Sequence variants of a minibinder against a HicB family protein

The target is a HicB family protein from Bacteroidia.

Target sequence: MGYLKYKGYTGSVEYSEEDKCLFGKVQGMAKDSITYEGSTVEELTKDFEEAIDDYLALCEEKGIEPRKPYSGVLNVRLTPEIHSGAAIAAQKEGITINAFIKNAVARALGMVL

Starting binder sequence: SRRLVLVFDENMRPRGRRLLERVERVAAEEGVRAERHLVPLEEVERLAERHRAEGAVVITGADANIPTSPELRARIERAR

Computed backbone of the complex, before any changes:
């Protein structure tokens, strides 16, 4: 599984046989669809980087904060049992429920905070 | 058949210009005549909506959401 990286953005790589091109989409963007394409890997990479630069320039022109993929903020729906268990465990550790959940996810991913 | 209308910023960035050229090339390959309109950026959406209301297939390069070739081909085929 291959992907492109530029300025903190990650993009997919796909092939269209009908159009004989490589193309893709920036991953993790909820509302904005940032896409790119090219006939070669070099052209695809250039278009990907320029698409992101254009997006950033547009954000600057409008005076808005560019959205980052995977902002670190999301809504999750927990069962009542998991919710209460997390709250109780967080209290025992002297941290917020948000911190407890973050630590638990990091451990599941094999990460150290 | 429906009209294929291209509404682009008269001061488009290089990526937007490449999109315009690509759309015209694909339209030619499909035998579809494309109408080009270069206008100030703030007018692009208004003009695009007007042509859409008239039944045209409209392609714009006014934002970062520039369609890929598969998407362009599908839209151009609807104008055939």

No experiments stand behind these structures and binding outcomes; all are predictions.

Predicted binding, given p.Arg13Thr and p.Glu45Pro, stays about level with the starting design. The binder's loop residue Arg13 forms salt bridges with target Asp54 and Glu61, whereas threonine only hydrogen-bonds to Asp54. Binder position 45, in helix 2, has no stable contact either way. The salt bridges appear dispensable here. The starting design remains the template, meaning the best design so far, on which each variant is built.

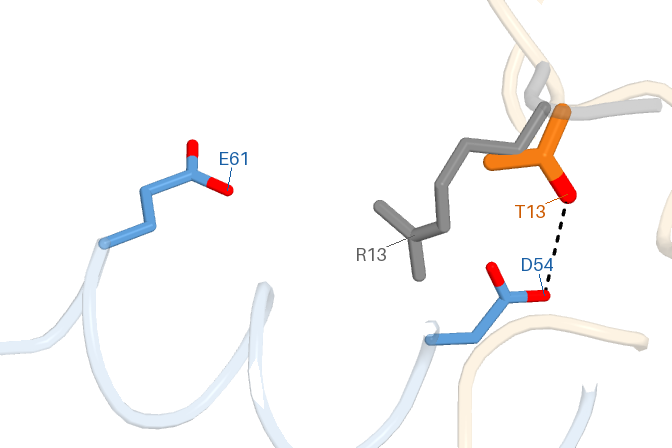
The p.Arg13Thr mutation, with the old side chain gray, the new one orange, and target Asp54 and Glu61 blue. In every panel, a dashed line is a polar contact in that particular model; the text goes by what most predictions agree on, which may be fewer bonds.

When p.Arg13Glu and p.Arg73Leu are introduced into the template, predicted binding is weakened. In the template, Arg73 of helix 3 rests against target Glu18 and pairs with Asp19. The variant cannot be placed reliably, so its contacts are unknown. Plausibly, glutamate is repelled by target Asp54 and Glu61 while leucine forfeits a salt bridge, but the effects cannot be separated. Neither mutation is kept.

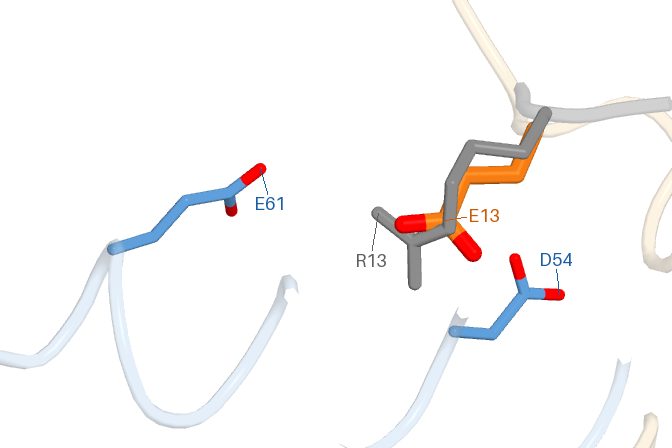
The p.Arg13Glu mutation overlaid on the template's pose, with target Asp54 and Glu61.

What p.Arg13Thr and p.Asn65Pro do to modelled binding is leave it roughly as is. This time the binder's Thr13 has no lasting partner. In the loop before helix 3, Asn65 hydrogen-bonds to the backbone of target Ser33, while proline simply lies against that residue. Binder Ala64 also loses touch with target Tyr55. These changes seem tolerable, but the template stays the same.

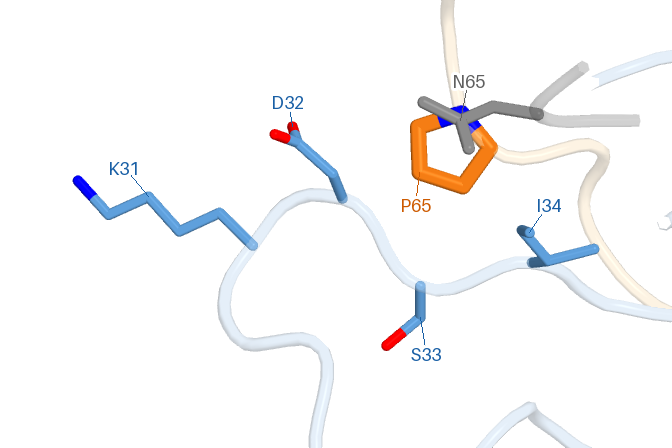
The p.Asn65Pro mutation with target Lys31, Asp32, Ser33 and Ile34.

The pairing of p.Arg15Ile with p.Arg18Lys impairs predicted binding and is set aside. Both positions lie in helix 1. Binder Arg15 hydrogen-bonds to the backbone of target Thr35, pairs with Asp47, and leans on Glu50 and Ala51. Binder Arg18 bridges to target Asp47 and Glu50. The variant's placement is uncertain. Lysine preserves the charge while isoleucine offers neither charge nor side-chain hydrogen bonds, which makes position 15 the likelier cause.

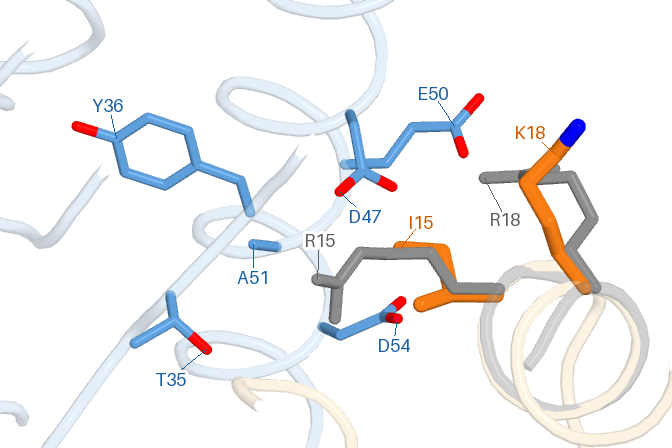
The p.Arg15Ile and p.Arg18Lys mutations overlaid on the template's pose, with target residues including Thr35, Asp47 and Glu50.

Incorporating p.Glu77Arg is expected to boost affinity. In helix 3, the binder's Glu77 sits near the similarly charged target Glu18, and arginine turns that encounter into a salt bridge. The attraction probably explains the gain, even though binder Glu30 now approaches target Glu18 and binder Arg15 and Ala64 lose some packing. This variant becomes the template.

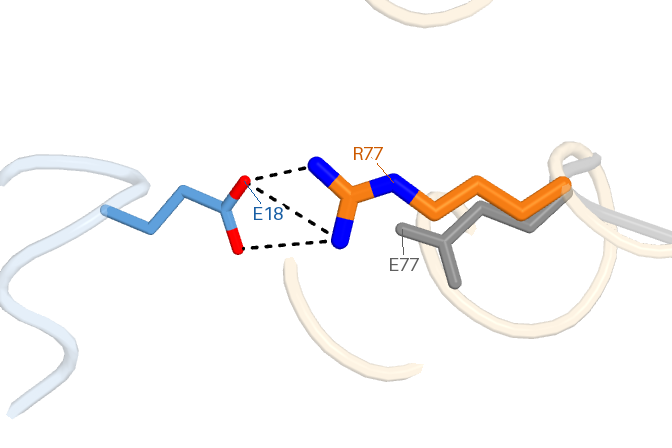
The p.Glu77Arg mutation with target Glu18, the previous binder overlaid on the new pose.

Once p.Arg18Met and p.Arg73Pro are introduced, the computed interaction weakens greatly, and both are discarded. No trustworthy arrangement of the complex emerges. Neither replacement can reproduce the arginines' salt bridges to target Asp47, Glu50 and Asp19. Proline, lacking a backbone amide hydrogen, may also disrupt helix 3.

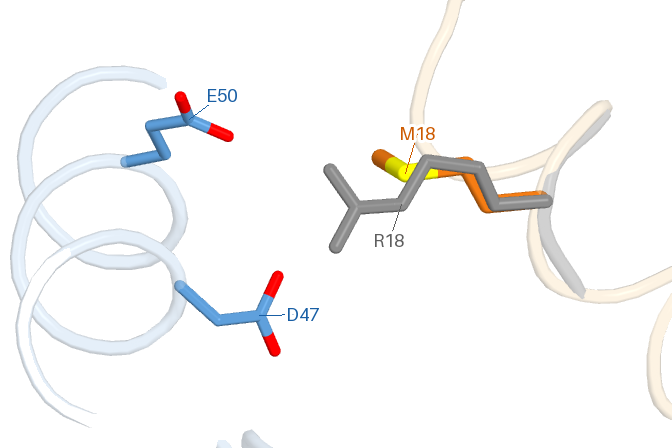
The p.Arg18Met mutation overlaid on the template's pose, with target Asp47 and Glu50.

Predicted binding, given p.Arg15Glu alone, drops sharply. The template's Arg15 hydrogen-bonds to the backbones of target Thr35 and Asp47, pairs with the Asp47 carboxylate, and touches Ala51 and Asp54. Although the variant has no dependable pose, glutamate would be unable to donate those bonds and would bring negative charge into an acidic patch. Arginine stays.

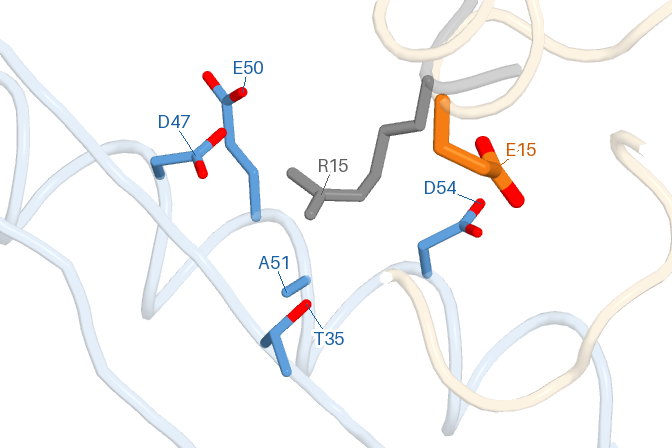
The p.Arg15Glu mutation overlaid on the template's pose, with target Thr35, Asp47, Glu50, Ala51 and Asp54.

When p.Pro70Ile enters the template, modelled binding is weakened. Binder Pro70, early in helix 3, sits against target Phe23. Isoleucine keeps that contact and also reaches target Ser16 and Asp19, so lost contacts do not explain the result. Proline's rigidity may suit the beginning of this helix, and it is retained.

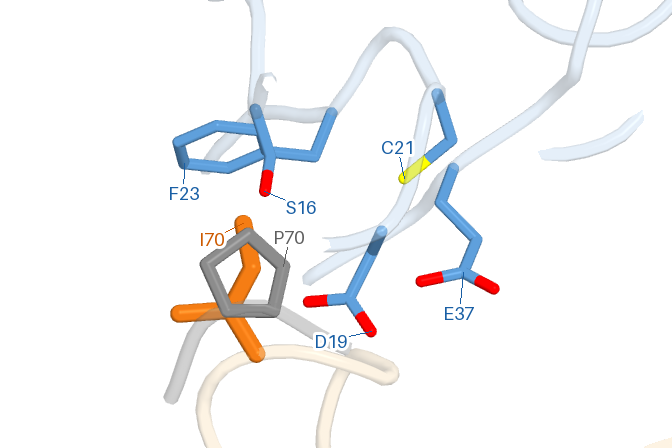
The p.Pro70Ile mutation with target Ser16, Asp19, Cys21, Phe23 and Glu37.

What p.Arg18Asp does to predicted binding is leave it essentially unchanged. The salt bridges to target Asp47 and Glu50 disappear, aspartate finds no steady partner, and binder Arg13 gains contact with target Leu58. The template is unchanged, but tolerance of a charge reversal here suggests that the earlier pairs involving binder Arg18 suffered mainly from their other mutations, at positions 15 and 73.

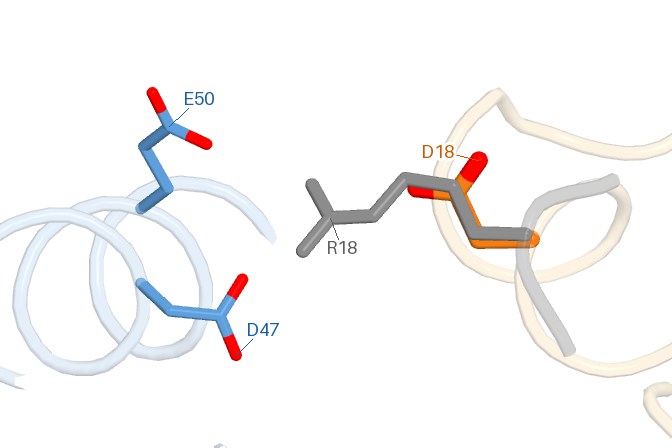
The p.Arg18Asp mutation with target Asp47 and Glu50.

The combination of p.Arg15Met and p.Thr68Arg severely impairs computed binding and is dropped. The template's loop residue Thr68 nestles against target Phe23 and Thr35, where a long, charged arginine may fit poorly. Methionine, meanwhile, cannot supply the polar contacts of binder Arg15. With no reliable structure for the variant, either or both could be responsible.

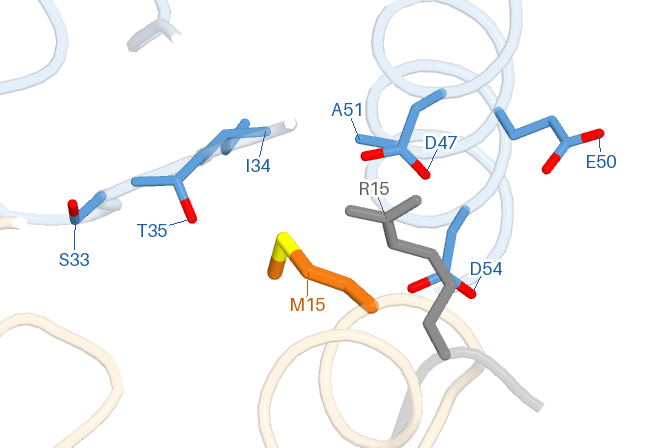
The p.Arg15Met mutation with target residues including Thr35, Asp47, Ala51 and Asp54.

Incorporating p.Val23Tyr and p.Ile66Leu raises predicted affinity. Binder position 23, in helix 1, has no persistent target contact before or after, and loop position 66 keeps its backbone hydrogen bond to target Thr35. The direct contacts therefore leave the gain unexplained. Elsewhere, binder Arg22 gains a salt bridge to target Asp47, while binder Arg13 and Arg15 reach target Ala57 and Glu50, respectively, perhaps reflecting a subtle repositioning. Both mutations pass into the template.

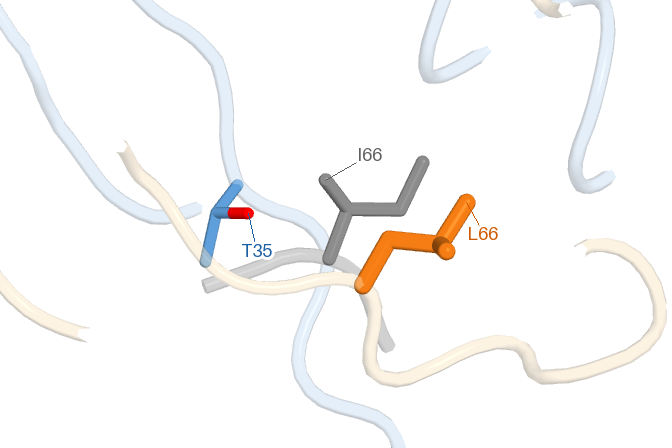
The p.Ile66Leu mutation with target Thr35.

Once p.Ser69Asn and p.Arg77Lys are introduced, the modelled interaction weakens markedly. At the start of helix 3, asparagine preserves serine's contact with target Asp19 and its hydrogen bonds to Glu37, and also presses against Glu37. Binder Lys77 still pairs with target Glu18. The salt bridge from binder Arg22 to target Asp47 is lost, but the contacts hardly account for so large a decline. Neither mutation is adopted.

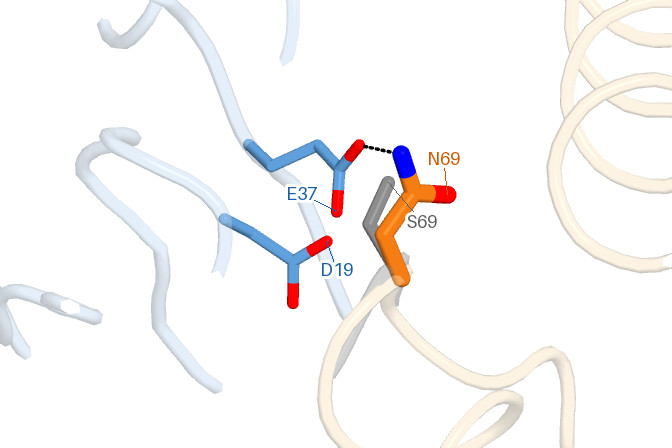
The p.Ser69Asn mutation with target Asp19 and Glu37.

Predicted binding, given p.Leu66Ser and p.Ser69Pro, rises. Where leucine bonds only through its backbone, binder Ser66 uses both backbone and hydroxyl in a hydrogen-bond network with target Ser33 and Thr35. The backbones of binder Asn65 and Pro67 join in. Binder Pro69 gives up hydrogen bonding to target Glu37 and instead fits against Asp19, Cys21, Phe23 and Glu37. Closer loop pairing and broader packing may both help, despite the loss of binder Arg22's bridge to target Asp47. This variant is the new template.

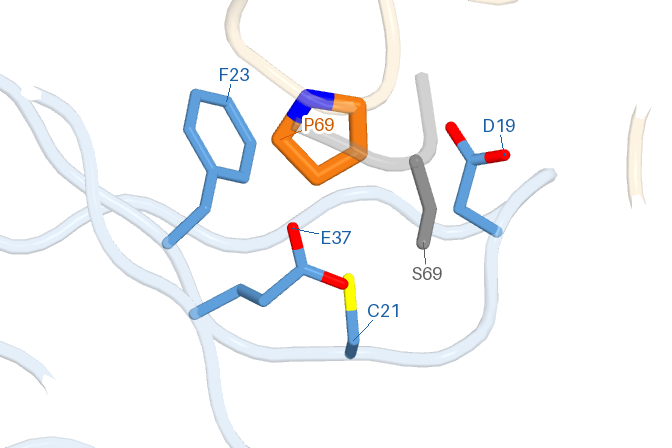
The p.Ser69Pro mutation with target Asp19, Cys21, Phe23 and Glu37.

When p.Arg13Glu and p.Glu71Trp are introduced, predicted binding is greatly weakened. In the template, Arg13 pairs with target Glu61, and Glu71 of helix 3 pairs with target Lys25. The variant cannot be positioned with confidence, but neither pairing could survive, and glutamate would again face acidic neighbours. The template stands.

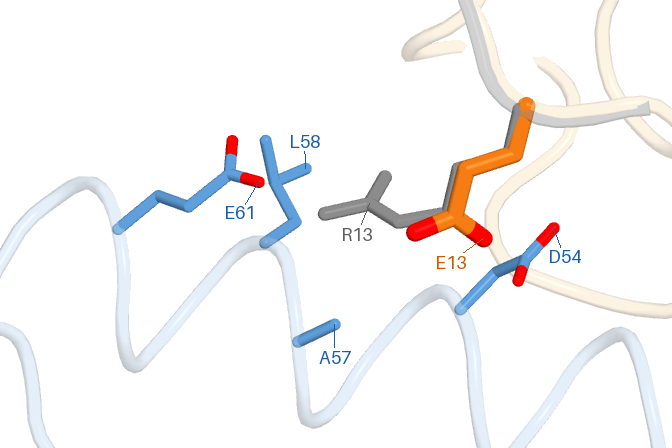
The p.Arg13Glu mutation overlaid on the template's pose, with target Asp54, Ala57, Leu58 and Glu61.

What p.Arg13Ser and p.Thr68Asp do to computed binding is weaken it, so neither is kept. Binder Ser13 hydrogen-bonds to target Asp54 but lacks the bridge to Glu61. Binder Asp68 still touches target Phe23 and Thr35, while binder Glu71 loses its bridge to target Lys25. Since a small polar residue is tolerated at position 13 in earlier variants, placing a carboxylate against the aromatic ring may be the greater cost.

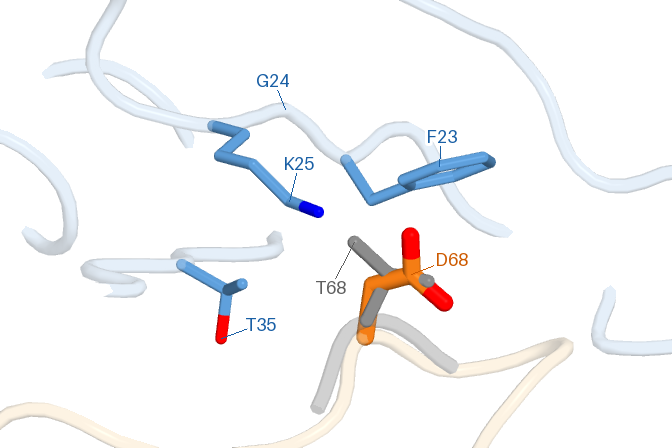
The p.Thr68Asp mutation with target Phe23, Gly24, Lys25 and Thr35.

Together, p.Arg15Met and p.Glu45Trp strongly impair predicted binding and are not carried forward. Methionine lies against target Ala51 and Asp54 without arginine's bonds to Thr35 and Asp47, and binder Ala64, Asn65 and Thr68 also lose contacts. Binder position 45 still does not engage the target, so the likely lesson is that packing alone cannot replace Arg15.

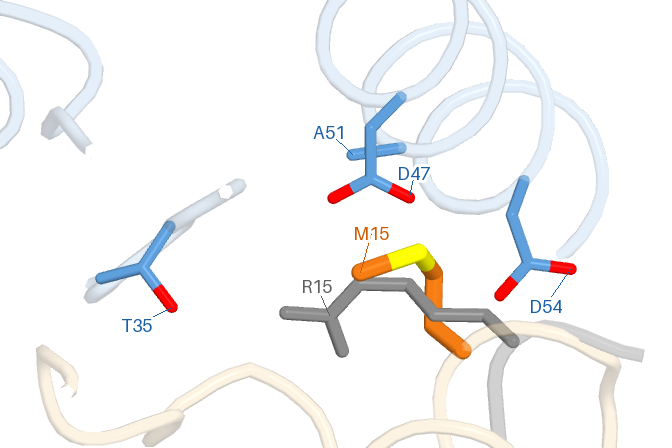
The p.Arg15Met mutation with target Thr35, Asp47, Ala51 and Asp54, the previous binder overlaid on the new pose.

The best design overall carries p.Val23Tyr, p.Ile66Ser, p.Ser69Pro and p.Glu77Arg. It is predicted to bind far better than the start, and its interface is modelled with confidence.

Final binder sequence: SRRLVLVFDENMRPRGRRLLERYERVAAEEGVRAERHLVPLEEVERLAERHRAEGAVVITGADANSPTPPELRARIRRAR

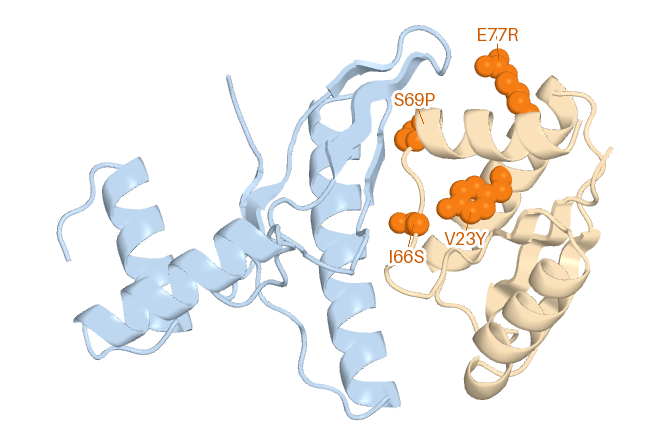
The final complex, with the target pale blue, the binder pale orange, and side chains that differ from the start as orange spheres.

Against this largely acidic site, the predictions favor positive charge at particular binder positions. The clearest cases are Arg15, which engages target Asp47 and the Thr35 backbone, and Arg77, which faces target Glu18. Binder Arg73, opposite target Asp19, also seems worth keeping, though that evidence comes from paired mutations. Binder Arg18 is dispensable in the setting tested, and position 13 accepts threonine.

The predictions also favor compact binder residues along the target's strands and adjoining loop: Ser66 for hydrogen bonds to target Ser33 and Thr35, and binder Thr68, Pro69 and Pro70 for packing around target Phe23. Support for binder Ser66 and Pro69 is joint, and Tyr23 has no isolated benefit. The predictions argue against replacing binder Arg15 or putting isoleucine at 70. More tentatively, they disfavor glutamate at 13, charged residues at 68, leucine or proline at 73, tryptophan at 71, and asparagine at 69 combined with lysine at 77.